The target was hydrogenase maturation factor HypC from Azotobacter chroococcum mcd 1. The site was a patch of strands and neighbouring loops, with both hydrophobic and polar side chains.

Target sequence: MCLAIPVRIEELLDEQSAVACIGGLRKTINVALLDDLKVGDYVILHVGFALQKLDEAEARRTLALLAELGQLAEAEQAAQGDAS

Starting minibinder, 87 residues: KSPREKLINASEEFARALLADPEVRSKESVRDFVRLVENLKMMSGLEIADRLIPIVERVIREIEGSELHLIMKYFLKFIRRQKRRLQ

Here is the predicted structure of the unmutated complex.
């Protein structure tokens, strides 16, 4: 399943890696495509890679929409499986 | 890290991702991309960007049905951004 889901950055590990919380689990994701990333930033996550930064309001709207559509749990599980 | 180092680093990450997917790793453009990545450390940042762009464009076309298609499009945007910083 190929879903893009907003996640919040909780820790910066190195140039390529950050920790994000995905559905309550802390997972390592690839951030090699992003510049100037900070703890607390939201990013859109796809197949284990952060694609771009996202503002908090947009992230909340997207997560709320996924929940309303009944797709949030499935999206979080897929993202957890793609992450480390 | 410099734009050159960022280009090399991201290219290595995407080469690994493409090679891990049996469906896409056999594509001619993916093999050409991986071969280019193996030689990036011998190139200037601008040469890296100039060589990467046409090959990544081919990869994007060849893997259109793959889950990796979208991340490769963002990788192309990233390459163009780093090229602008090198100029």
């Amino acid at each position: 399943m190929c879903l893009a889901i907003p996640v919040r950055i909780e820790e910066l590990l190195d140039e390529q890696s950050a920790v994000a919380c995905i559905g309550g689990l802390r997972k390592t994701i690839n951030v090699a495509l992003l510049d100037d990333l900070k703890v607390g930033d939201y990013v859109i996550l796809h197949v284990g890679f952060a694609l771009q930064k996202l503002d908090e309001a947009e992230a909340r709207r997207t997560l709320a929409l996924l929940a309303e559509l009944g797709q949030l749990a499935e999206a979080e599980q897929a993202a957890q499986g793609d992450a480390s | 890290k410099s734009p050159r180092e960022k280009l090399i680093n991201a290219s290595e990450e995407f080469a690994r991702a493409l090679l891990a997917d049996p469906e896409v790793r056999s594509k001619e453009s993916v093999r050409d991309f991986v071969r280019l990545v193996e030689n990036l450390k011998m190139m200037s940042g601008l040469e890296i960007a100039d060589r990467l762009i046409p090959i990544v464009e081919r990869v994007i076309r060849e893997i259109e049905g793959s889950e990796l298609h979208l991340i490769m499009k963002y990788f192309l945007k990233f390459i163009r951004r780093q090229k602008r910083r090198l100029q």

All structures and outcomes here were predicted by computer, and none was checked by experiment.

The starting binder met the target mainly through helices 1 and 5. Its F14, A17, L70, I71, Y74, F75 and F78 covered a surface made up of target L33, H46, V47, F49, L51 and Q52. Binder K6, R81 and R85 formed salt bridges with target D35, while K1, N9 and E13 faced the target's E15, Q16 and N30. Each mutation was compared with the parent sequence, meaning the best design up to that point.

## Trial 1: Y74W

Y74W was worth a look, because it was predicted to impair binding severely. In helix 5, Y74 lay against target L51 and Q52 and hydrogen-bonded to Q52. Tryptophan kept the packing but lost the hydrogen bond, and the salt bridge from binder R81 to target D35 also disappeared. The larger ring probably could not put a polar group where the tyrosine had one.

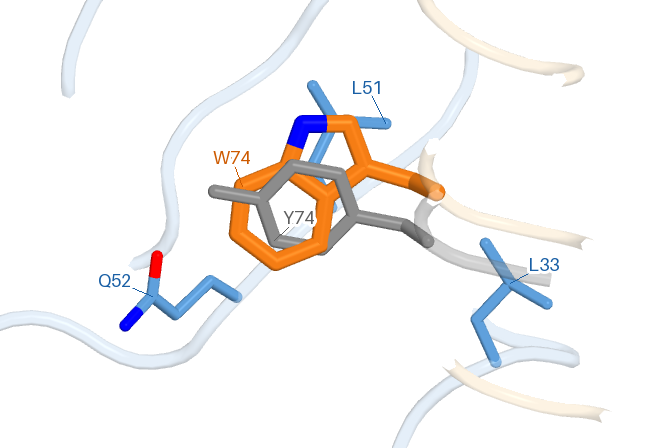
Y74W beside target L33, L51 and Q52, with the old side chain in gray, the new one in orange and target residues in blue. Only one of the repeated predictions is pictured each time, with dashes for its possible hydrogen bonds; the discussion ignores those that don't recur across predictions.

## Trial 2: E13D

Applied to this binder, E13D was predicted to benefit binding. The helix 1 glutamate had rested against target Q16 and hydrogen-bonded to N30, whereas aspartate hydrogen-bonded to both. Removing one methylene kept the charge and apparently placed the carboxylate better between the two amides. This variant became the parent sequence.

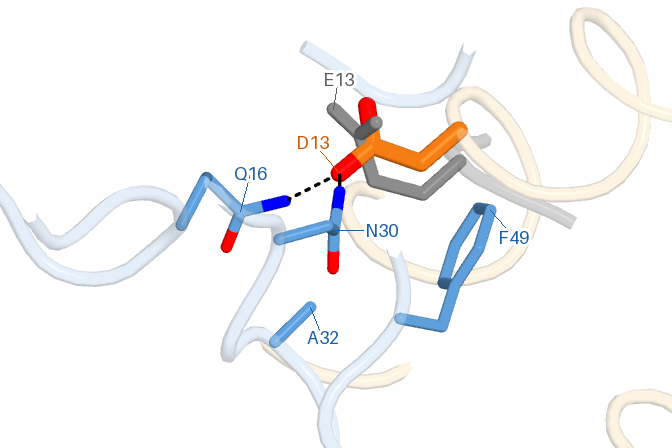
E13D with target Q16, N30, A32 and F49.

## Trial 3: E67I

With E67I, the binder was expected to bind about as before, so the parent sequence stayed. This loop residue kept its backbone hydrogen bond to target H46 and traded contact with target C2 for V47 and D82. Elsewhere, binder Y74 lost its hydrogen bond to target Q52, and R81 its salt bridge to target D35. The gains and losses may have cancelled.

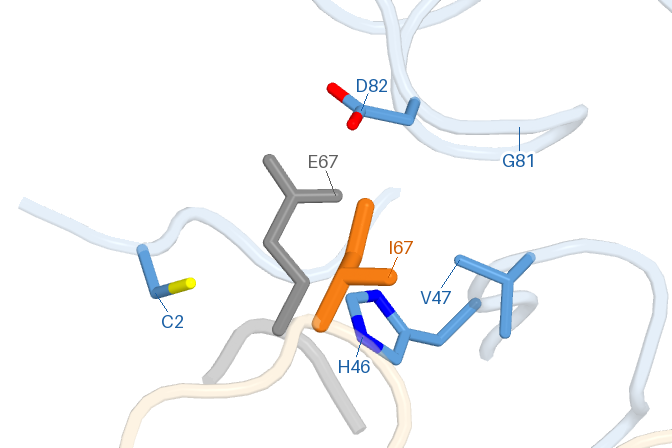
E67I near target C2, H46, V47 and D82.

## Trial 4: F78I

The F78I variant was one to drop, with far worse predicted binding. Both side chains reached target L33 from helix 5, but with isoleucine, binder R81 lost its hydrogen bond to the L33 backbone and R85 its salt bridge to target D35. The broad aromatic ring may have seated this end of the helix in a way that a smaller, branched side chain could not.

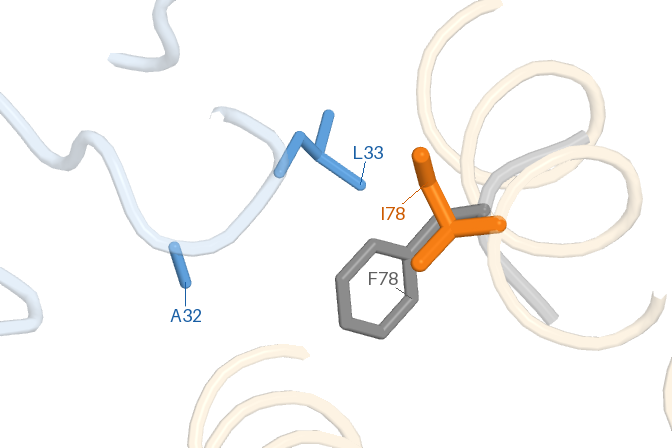
F78I beside target A32 and L33.

## Trial 5: K1S

For K1S, predicted binding improved slightly relative to the parent sequence. The N-terminal lysine had simply leaned on target E15, while serine made hydrogen bonds to it, including one involving the backbone. A small hydroxyl seemed to suit this glutamate a little better than a long, flexible cation did. K1S was carried forward alongside E13D.

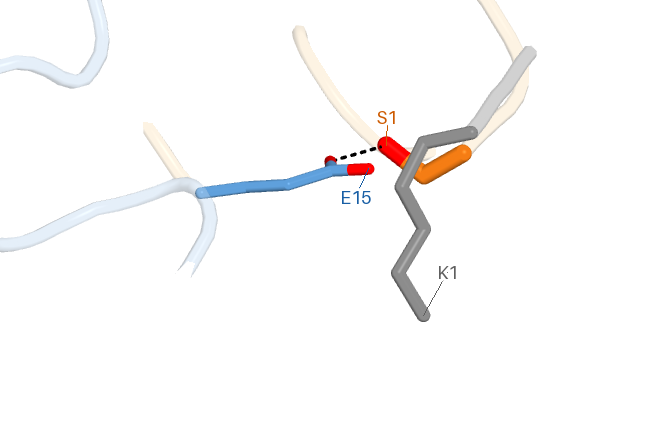
K1S next to target E15.

## Trial 6: D13L

Benchmarked against the parent sequence, D13L ranked lower for predicted binding. Leucine could not replace the hydrogen bonds to target Q16 and N30, and it only grazed those residues, A32 and F49. The likely cost was giving up polar partners for very little hydrophobic packing.

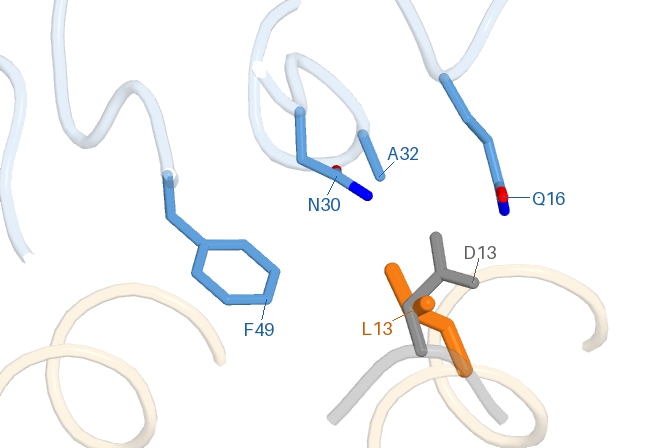
D13L with target Q16, N30, A32 and F49.

## Trial 7: A17V

A17V deserved a look, because it weakened modelled binding. Either residue touched target F49 from helix 1, but with valine, binder D13 lost its hydrogen bond to target N30, and I71 came away from target V47 and L51. This suggested a close fit in which two extra methyl groups disturbed the surrounding contacts.

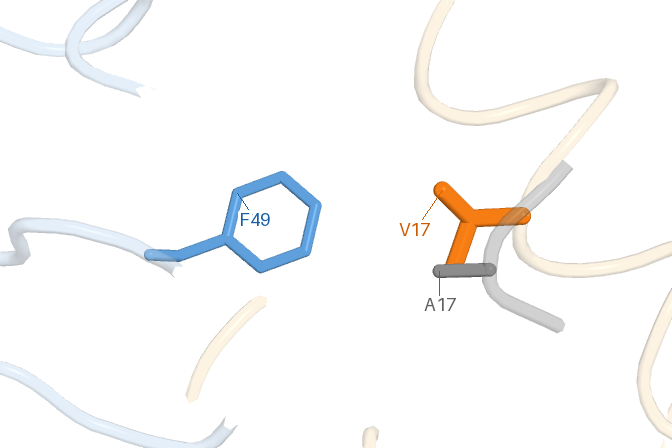
A17V beside target F49.

## Trial 8: E67Y

In this binder, E67Y was predicted to be highly detrimental to binding. The loop kept its backbone hydrogen bond to target H46, and tyrosine added contact with target V47. Isoleucine had done both without a penalty, so the contacts did not explain the result.

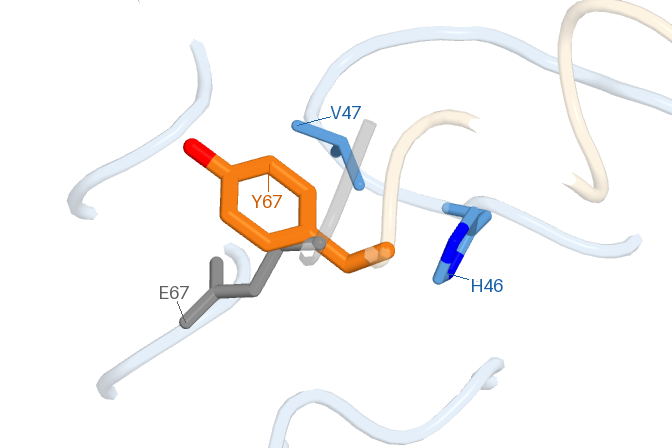
E67Y near target H46 and V47.

## Trial 9: L19A

With L19A, the binder was expected to hold the target much as before. Neither residue at this helix 1 position made steady contact with the target, which probably explained the tolerance. Elsewhere, binder N9 gained contacts with target Q16, while binder I71 lost target H46 and V47. The mutation was not kept.

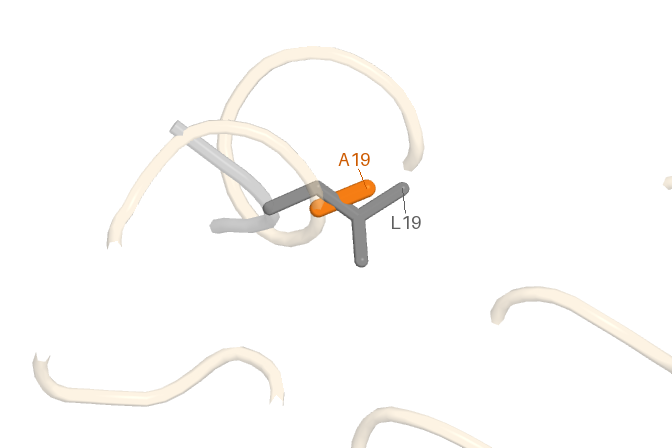
L19A, with no target residue close enough to be drawn.

## Trial 10: D13E

The D13E variant was set aside, as it was predicted to bind worse. Restoring glutamate kept the hydrogen bond to target N30 but reduced the Q16 interaction to packing. This mirrored trial 2, now with S1 present, and supported the idea that side-chain length mattered even when the charge was the same.

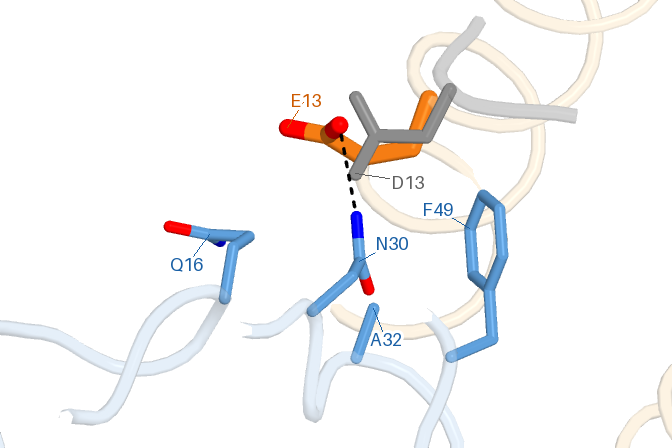
D13E with target Q16, N30, A32 and F49.

## Trial 11: I71L

For I71L, computed binding improved relative to the parent sequence. In helix 5, isoleucine had touched target H46, V47, F49 and L51. Leucine touched only V47 and F49, while binder L68 also came to rest on V47. Fit therefore seemed to matter more than how many neighbours a residue reached. Leucine branches farther from the backbone and is generally more comfortable in a helix, and either property could have helped. I71L joined the parent sequence.

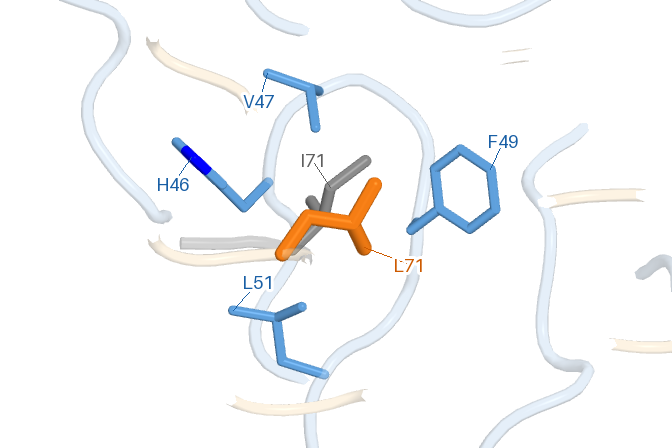
I71L among target H46, V47, F49 and L51.

## Trial 12: N9Q

Set against the parent sequence, N9Q ranked about equally for predicted binding. The helix 1 asparagine had scarcely reached target Q16, whereas the longer glutamine lay against it and formed a hydrogen bond. However, binder D13 lost its own bond to Q16, so one interaction apparently just replaced another. N9 stayed.

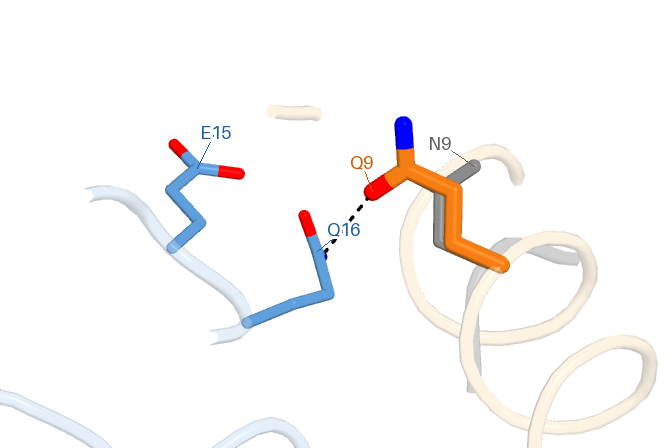
N9Q beside target E15 and Q16.

## Trial 13: S1Y

S1Y merited a look, because it impaired predicted binding. Tyrosine lay against target E15 but made neither of serine's hydrogen bonds. Although it also carried a hydroxyl, that group was presumably held too far out. Like lysine, it was a large residue that offered only packing at the terminus.

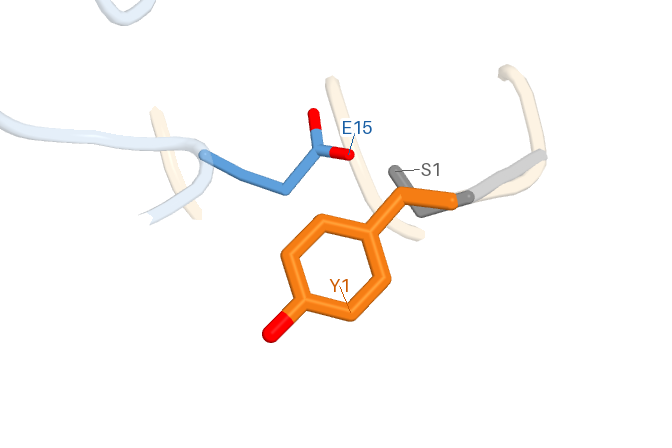
S1Y next to target E15.

## Trial 14: L71W

Applied to the parent sequence, L71W was predicted to be very harmful to binding. Tryptophan kept leucine's contact with target F49 but lost V47. Binder A17 also came off F49, which D13 now touched. The indole was probably too bulky for this spot and changed how both helices met the target ring.

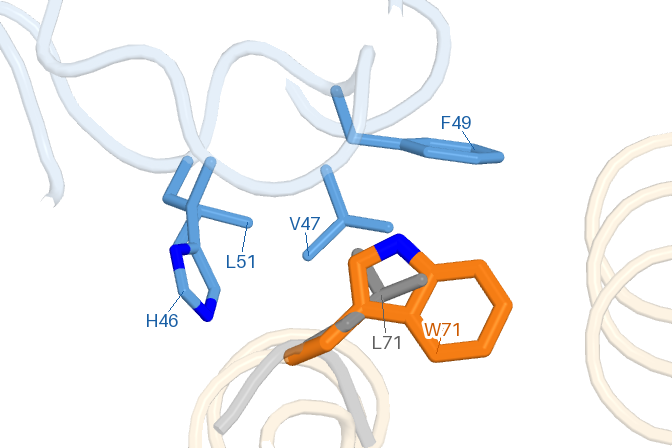
L71W among target H46, V47, F49 and L51.

## Trial 15: F14W

With F14W, the binder was expected to bind far less avidly. From helix 1, F14 had spanned target L33 and F49. Tryptophan made no steady target contact, and the binder shifted to a different pose. Its S1 lost target E15 and its K6 lost target D35, while binder K27 and R31 picked up target V47. The larger ring most likely did not fit the original arrangement.

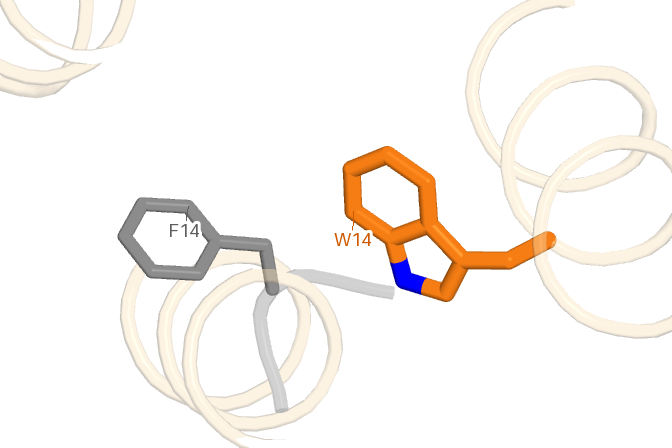
F14W, with the old binder laid onto the new pose and no target residue close enough to be drawn.

## The final design and what the predictions favored

The best design combined K1S, E13D and I71L. It ranked far above the start for predicted binding, and its interface was modelled with confidence.

Final sequence: SSPREKLINASEDFARALLADPEVRSKESVRDFVRLVENLKMMSGLEIADRLIPIVERVIREIEGSELHLLMKYFLKFIRRQKRRLQ

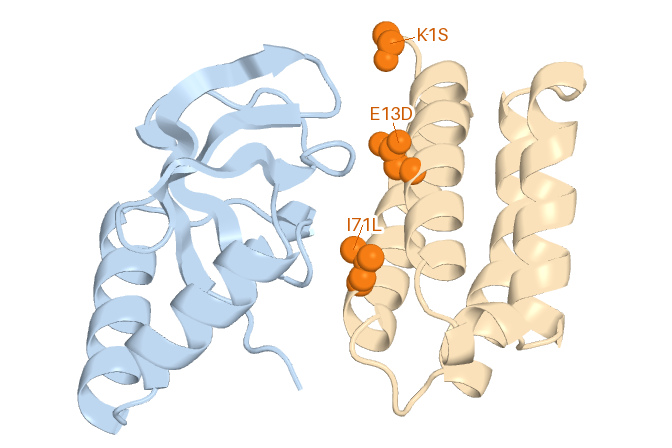
The whole final complex, with the target in pale blue, the binder in pale orange and side chains that differ from the start as orange spheres.

The predictions favored a closely fitted hydrophobic centre: binder F14 across target L33 and F49, a small A17 against F49, leucine at 71 on V47 and F49, and an aromatic F78 on L33. Binder Y74 supplied both packing and a hydrogen bond to target Q52. Binder L68 and L70 extended this surface, though neither was varied.

Around that centre, the predictions favored short polar side chains, with aspartate at binder position 13 for target Q16 and N30 and, by a slight margin, serine at position 1 for target E15. Binder K6, R81 and R85 paired with target D35 but were not tested directly. Binder positions 9, 19 and 67 tolerated glutamine, alanine and isoleucine respectively, without gain.

The changes to avoid, by these predictions, were tryptophan at binder positions 14, 71 or 74, valine at 17, isoleucine at 78, tyrosine at 1 or 67, and a longer or nonpolar residue at 13. Every added bit of bulk tried in the hydrophobic centre lowered predicted binding.